The target is a bacterial protein containing a NifU C-terminal domain, a fold associated with iron-sulfur cluster assembly. Its site is a mostly helical surface with exposed methionines and leucines among polar and charged residues. The binder is a nanobody.

Target sequence: MEDLRARVQEALDKVRPGLQADGGDAELVEVADGIAKIRMTGACGGCPMSTMTLKMGIERTIRATVPEITEVVAV

Starting nanobody: QWQLVESGGGLVQAGGSLRLSCTASGFTDDILVMGWYRQTAGNEREWVALINDYGDTEYADSVKGRFTISRDNAKNTVYLQMNSLKPEDTAVYYCTAGTFSETGRPGEYWGQGTPVTVSS

Predicted complex (target, then binder):
Amino acid sequence: MEDLRARVQEALDKVRPGLQADGGDAELVEVADGIAKIRMTGACGGCPMSTMTLKMGIERTIRATVPEITEVVAV
Amino acid sequence: QWQLVESGGGLVQAGGSLRLSCTASGFTDDILVMGWYRQTAGNEREWVALINDYGDTEYADSVKGRFTISRDNAKNTVYLQMNSLKPEDTAVYYCTAGTFSETGRPGEYWGQGTPVTVSS
Repeated sequence: MEDLRARVQEALDKVRPGLQADGGDAELVEVADGIAKIRMTGACGGCPMSTMTLKMGIERTIRATVPEITEVVAV
Repeated sequence: QWQLVESGGGLVQAGGSLRLSCTASGFTDDILVMGWYRQTAGNEREWVALINDYGDTEYADSVKGRFTISRDNAKNTVYLQMNSLKPEDTAVYYCTAGTFSETGRPGEYWGQGTPVTVSS
């Protein structure tokens, strides 16, 4: 079985190509104690999604396949 | 064609309550996040309260304990109960919907805006 970090990375990679096409990205920083810490980067000057809305969408995407994650935080 | 239909704003005295609602229709992608941002003249639009389809919620610190967001996924409708309103809550409140396409492309959609005025 893949470890927890690898499973979170796989879930995050489902949305990263779309973010990268818009000039942004979301990188996995840390997975500990049921919390996934991500770093959202890139230009959001024409960004189609506000930072908090994006964070919650990423959180939901991760939790859909990695239920061990109870919280996603942005750094 | 997508729509976000907002209702519930108006004029209220400080200490009063209002309930906003927003119904989404015509979206081709799943709506994962809904909620409200608000904007005052001369300032950027700021998030107020957001909820995803798993029921996770986030509130801006300035509204915690006074505002409650809820979501009826079957109706694609989100509600914001605003209690103990203060004059500083005066703003135009914009319903928002956040989507991801099947290829992971993000989408963000805005309602027309609902004015809320809280008089002292």

Every structure here is computed, and every effect reflects a prediction model's rating of the interface rather than a measurement. Each design is compared with its parent, the best design so far. Numbering runs sequentially along each chain and follows no antibody scheme. Mutations are always in the nanobody, and target residues are marked as such.

## Design 1: N52Y/D56E

In CDR2, N52 rests against target R60, and D56 forms a salt bridge with target R63. Mutating both is predicted to diminish binding. The nanobody shifts, with Y52 meeting target M52 and M56 while E56 finds no stable partner. The lost salt bridge may contribute.

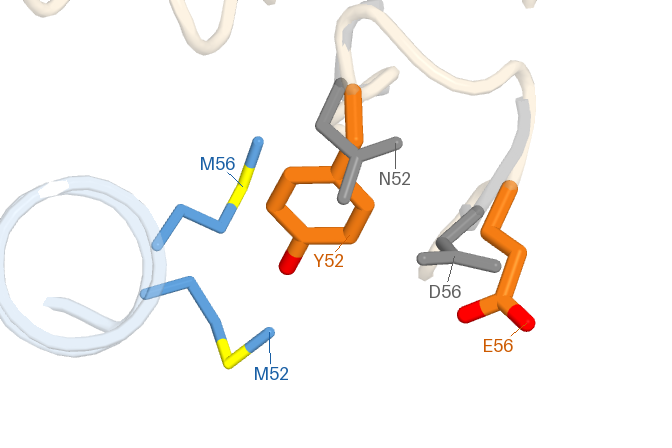
N52Y/D56E near target M52 and M56, with the parent overlaid on the new pose (old side chains gray, new ones orange, target residues blue). Dashes in these pictures mark polar contacts in a single prediction; a bond that most other predictions lack is treated as absent in the text.

## Design 2: Y54D/P106I

Y54 in CDR2 contacts target R60, R63 and A64, and P106 in CDR3 contacts target L19 and M49. The pair is predicted to be tolerated, and the parent stays. In a shifted pose, I106 lies against target S50, T53 and L54. D54 pairs with target R60 but approaches target E59, so attraction and repulsion may offset each other.

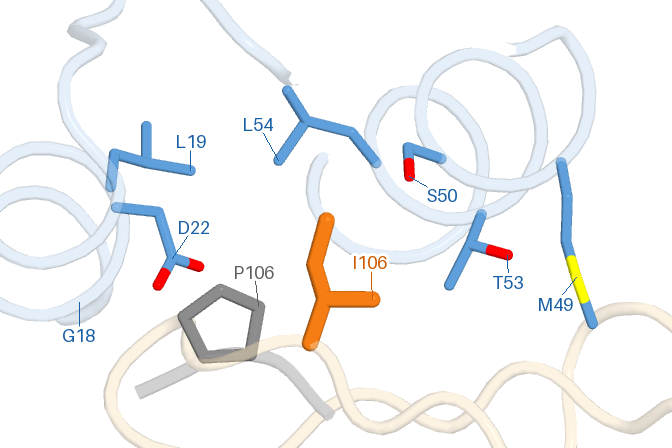
P106I among target G18, L19, D22, M49, S50, T53 and L54.

## Design 3: L50D/T99I

L50 in CDR2 sits against target M52 and M56, while T99 in CDR3 grazes target M49. This design is a far poorer predicted binder and cannot be placed reliably. Burying a charged aspartate against methionines is a likely cost.

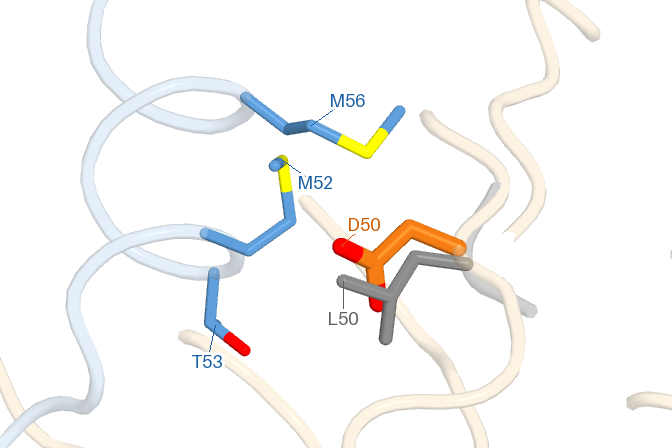
L50D overlaid on the parent's pose, near target M52, T53 and M56.

## Design 4: D53G/T99I

T99I now accompanies a mutation of D53, the CDR2 salt-bridge partner of target R60. The calculation disfavors the pair. The pose moves, leaving G53 and I99 only brushing target M56 and T53, respectively. D30 picks up a bridge to target R60, apparently without making up the loss.

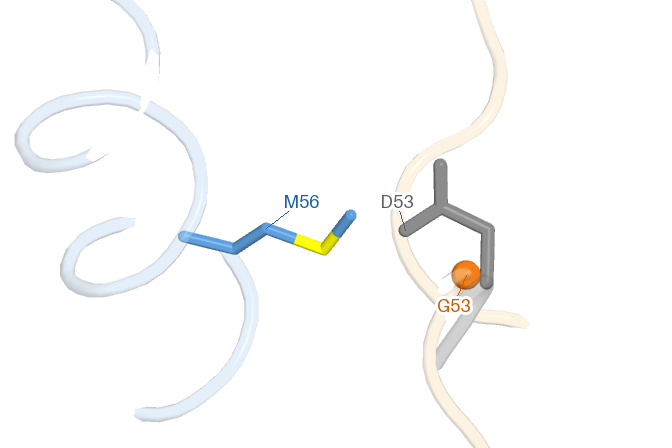
D53G near target M56, with the parent overlaid on the new pose.

## Design 5: D56Y/E108G

D56 pairs with target R63, while E108 in CDR3 touches target M49 and hydrogen-bonds to target S50. The mutations are predicted to be harmful. Y56 reaches target M52 in an altered pose, but G108 hardly meets target M49. Losing polar contacts at both positions may be responsible.

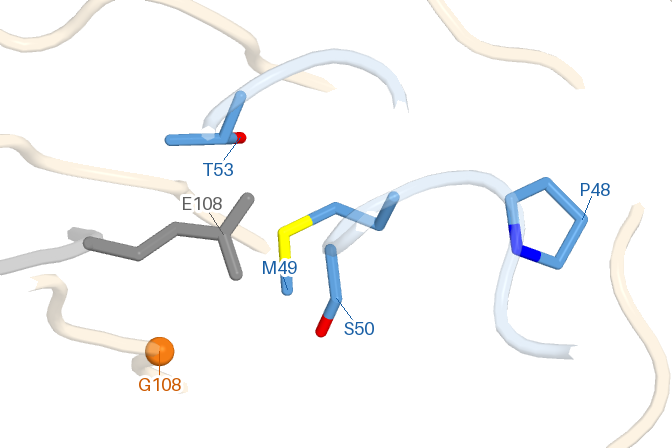
E108G beside target P48, M49, S50 and T53.

## Design 6: L32E/Y54W

L32 in CDR1 leans on target R60, and Y54 covers target R60, R63 and A64. The mutations are predicted to be harmless but are not kept. W54 preserves the tyrosine's contacts, plausibly because both are aromatic, while E32 makes only glancing ones.

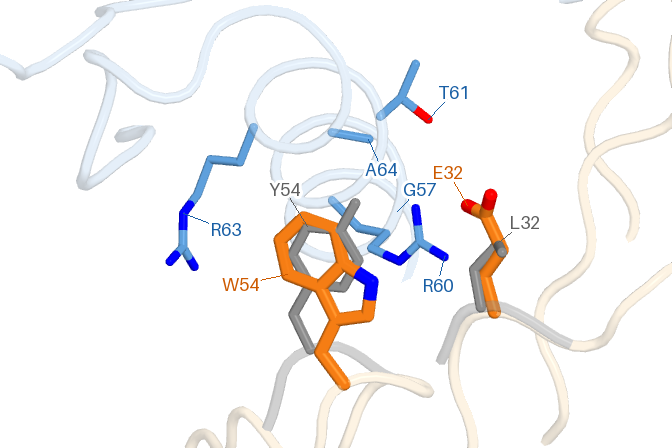
L32E/Y54W with target G57, R60, T61, R63 and A64.

## Design 7: G98T/E108H

G98 in CDR3 scarcely reaches target M49 and T53, and E108 hydrogen-bonds to target S50. This pair is predicted to boost binding, and the design becomes the parent. T98 fits against target M49 and T53 and hydrogen-bonds to the latter, while H108 retains only target M49. Threonine's methyl and hydroxyl groups seem to suit this mixed patch, though neither mutation is tested alone. The pose also shifts, bringing L32 onto target M56 and V33 onto target M49 and M52.

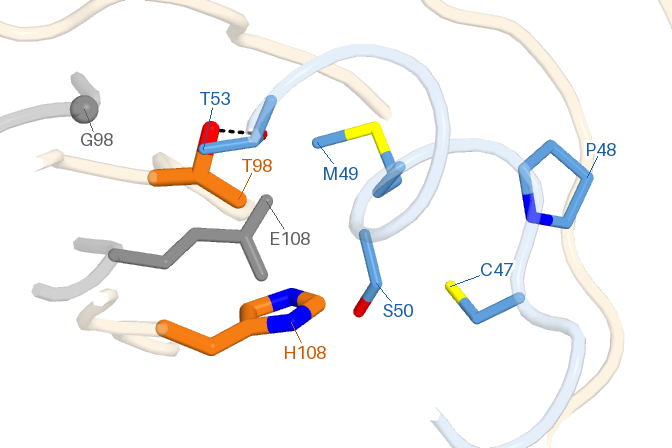
G98T/E108H with target C47, P48, M49, S50 and T53.

## Design 8: L32Q/G104L

L32 now contacts target M56 and R60, and G104 in CDR3 shares a backbone hydrogen bond with target L19. Replacing them is predicted to be very damaging. The nanobody moves, and Q32 and L104 merely skim target R60 and G18, respectively. A side chain at 104 may keep the two backbones apart.

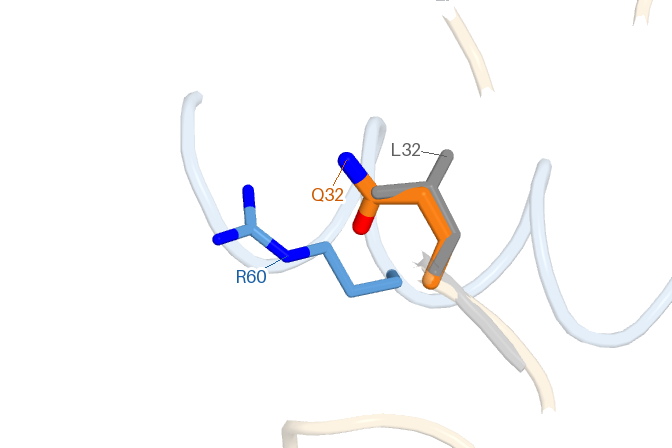
L32Q near target R60, with the parent overlaid on the new pose.

## Design 9: D30N/F100L

D30 in CDR1 grazes target R60, whereas F100 in CDR3 nestles among target V15, L19, L54 and G57. The calculation strongly disfavors this design and yields no dependable pose. Leucine probably cannot fill the hydrophobic patch as the ring does.

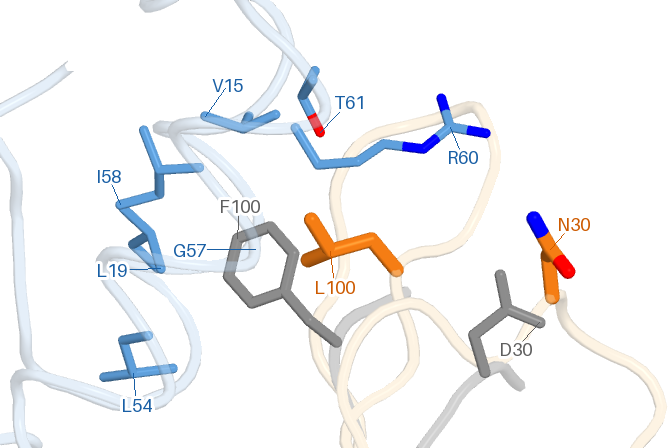
D30N/F100L with target V15, L19, L54, G57, I58, R60 and T61.

## Design 10: L32P/G104Q

These mutations again replace L32, which rests on target M56 and R60, and G104, which bonds to target L19. They are predicted to diminish binding sharply. In the shifted pose, P32 keeps only target R60, and Q104 has no lasting contact. The backbone bond is lost with polar and nonpolar replacements alike, suggesting a need for glycine, although L32 changes both times.

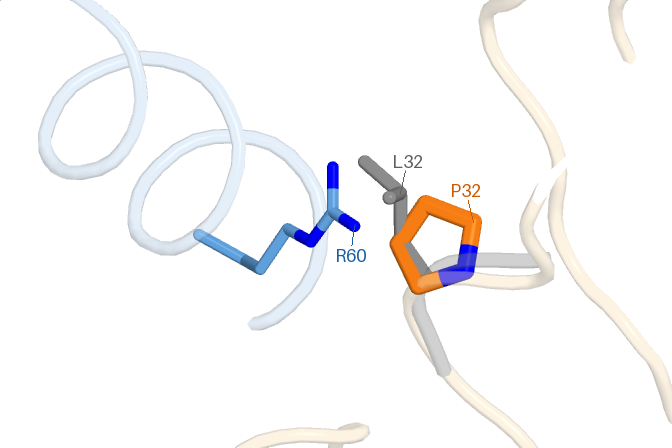
L32P near target R60, with the parent overlaid on the new pose.

## Design 11: F100L/T103I

F100 occupies the hydrophobic patch, and the backbone of T103 hydrogen-bonds to that of target G18. The result is a much poorer predicted binder whose placement is uncertain. A second large loss with F100L points to the missing ring, though T103I may add to it.

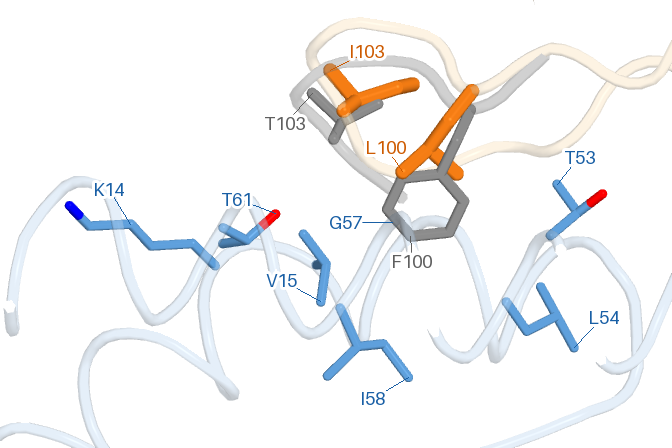
F100L/T103I overlaid on the parent's pose, near target K14, V15, L54, G57 and I58.

## Design 12: T98S/P106L

T98 contacts target M49 and T53, and P106 now touches target D22 and L54. The pair is predicted to be tolerated and is not carried forward. S98 keeps the hydrogen bond to target T53, as a shared hydroxyl would allow. L106 makes a backbone hydrogen bond to target D22 and spans target S50, T53 and L54, yet these added contacts bring no net gain.

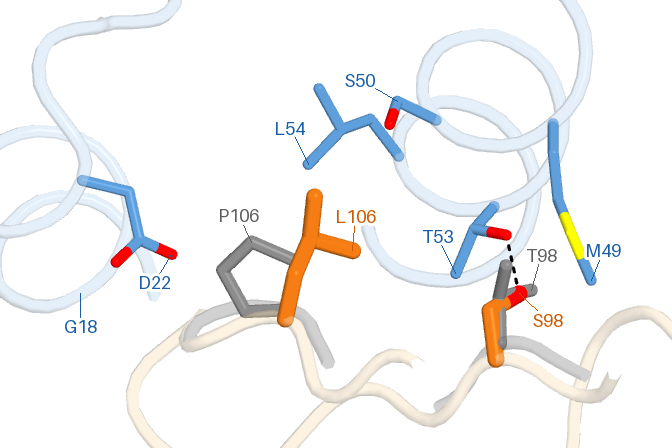
T98S/P106L with target G18, D22, M49, S50, T53 and L54.

## Design 13: Y54L/G104W

Y54 lies on target M56, and G104 bonds to the backbone of target L19. These mutations are predicted to be very harmful, and no trustworthy pose emerges. Tryptophan probably crowds a spot suited to glycine, though Y54L may also matter.

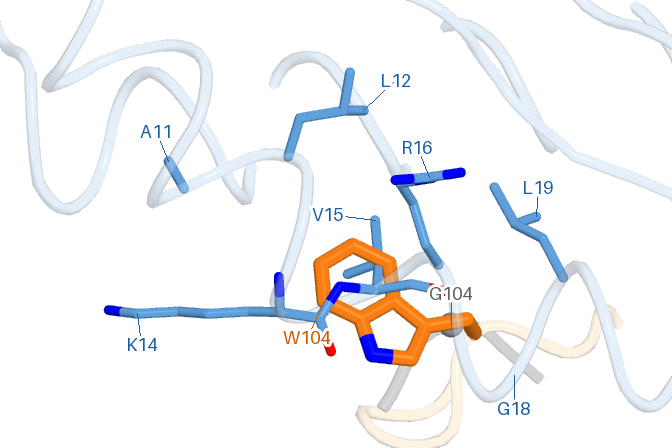
G104W overlaid on the parent's pose, near target K14, V15, R16, G18 and L19.

## Design 14: Y54L/P106G

Y54 contacts target M56, and P106 sits against target D22 and L54. The design is heavily disfavored by the calculation, with no reliable placement. Glycine removes a packing side chain and may loosen CDR3, but Y54L is again a possible cause.

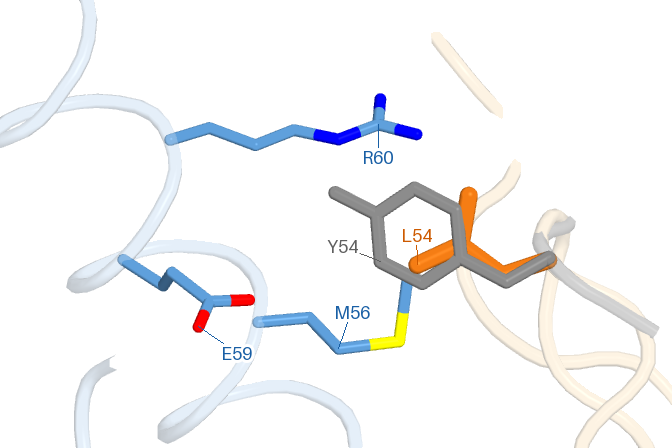
Y54L overlaid on the parent's pose, near target M56, E59 and R60.

## Design 15: E102D/P106L

E102 in CDR3 brushes target K14 and V15, while P106 meets target D22 and L54. The pair is predicted to be advantageous and is carried forward. D102 stays peripheral, and L106 repeats its contacts from design 12. Y54 gains a hydrogen bond to target R60, and R105 settles against target G18 and A21. Leucine's reach probably helps, but the mutated residues' contacts do not explain why this pairing outperforms design 12.

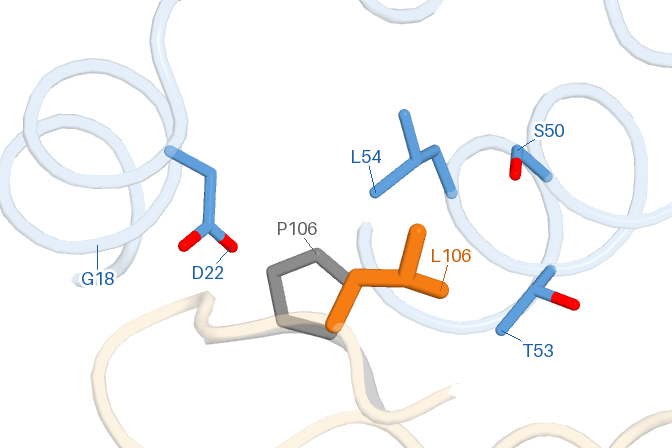
P106L with target G18, D22, S50, T53 and L54.

## Design 16: G35S/L106V

G35 in CDR1 lightly touches target M49, and L106 engages target D22, S50, T53 and L54. The mutations are predicted to diminish binding greatly. S35 remains marginal, while V106 keeps only target L54, and the hydrogen bond from Y54 to target R60 disappears. Valine is probably too short to span this surface.

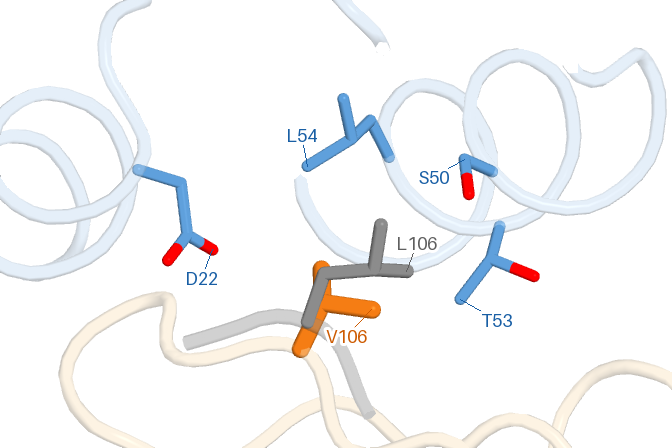
L106V with target D22, S50, T53 and L54.

## Design 17: I31P/L50W

I31 in CDR1 has no persistent target contact, and L50 rests on target P48, M49 and M52. This design is a better predicted binder, and both mutations are kept. W50 covers the same residues, T96 gains contact with target M49 as H108 loses it, and P31 stays unengaged. The broad indole may cover this nonpolar patch more fully, though proline could also help by stiffening CDR1.

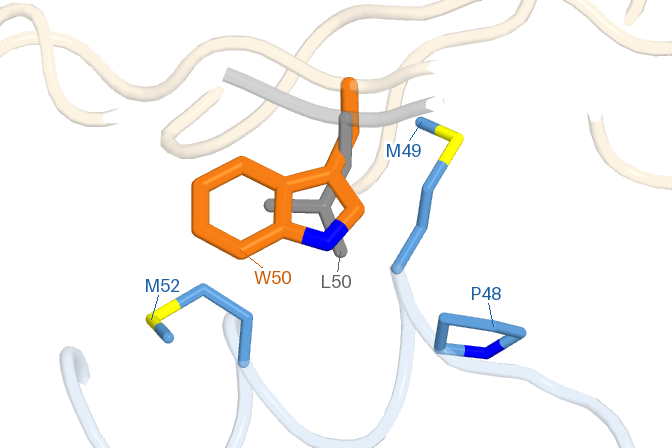
L50W against target P48, M49 and M52.

## The final design

Design 17 is the best overall and a far better predicted binder than the start. It carries I31P/L50W/G98T/E102D/P106L/E108H, and its interface is modelled with confidence.

Final nanobody: QWQLVESGGGLVQAGGSLRLSCTASGFTDDPLVMGWYRQTAGNEREWVAWINDYGDTEYADSVKGRFTISRDNAKNTVYLQMNSLKPEDTAVYYCTATTFSDTGRLGHYWGQGTPVTVSS

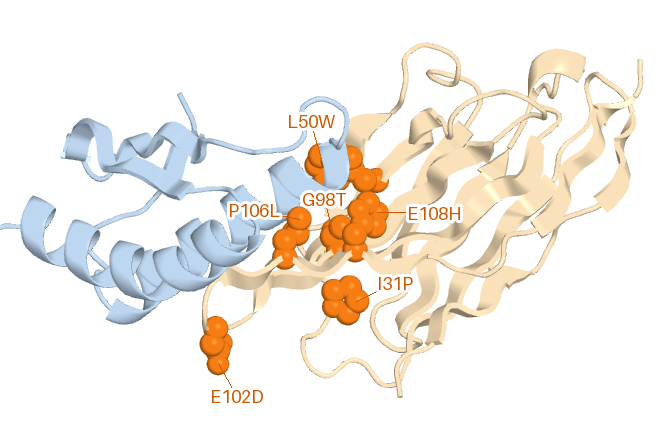
The final complex, with the target pale blue, the nanobody pale orange and the mutated side chains as orange spheres.

## What the target wants

The predictions favor nonpolar coverage of the target's helices, anchored by a few polar bonds. Because the mutations come in pairs, preferences at single positions are inferences. The calculation favors a large hydrophobic residue at nanobody position 50 over target P48, M49 and M52, phenylalanine at 100 against target V15, L54 and G57, and leucine at 106 across target S50, T53 and L54. L32 and V33 extend this coverage around target T53.

A small hydroxyl side chain at 98 suits target T53. D53 and an aromatic residue at 54 engage target R60, R105 pairs with target D22, and the backbones of T103 and G104 bond to target G18 and L19.

The predictions argue against a bulky side chain at 104, a negative charge at 50, removing the ring at 100, and shrinking 106 to valine or glycine. Leucine at 54 and glutamine or proline at 32 are also suspect.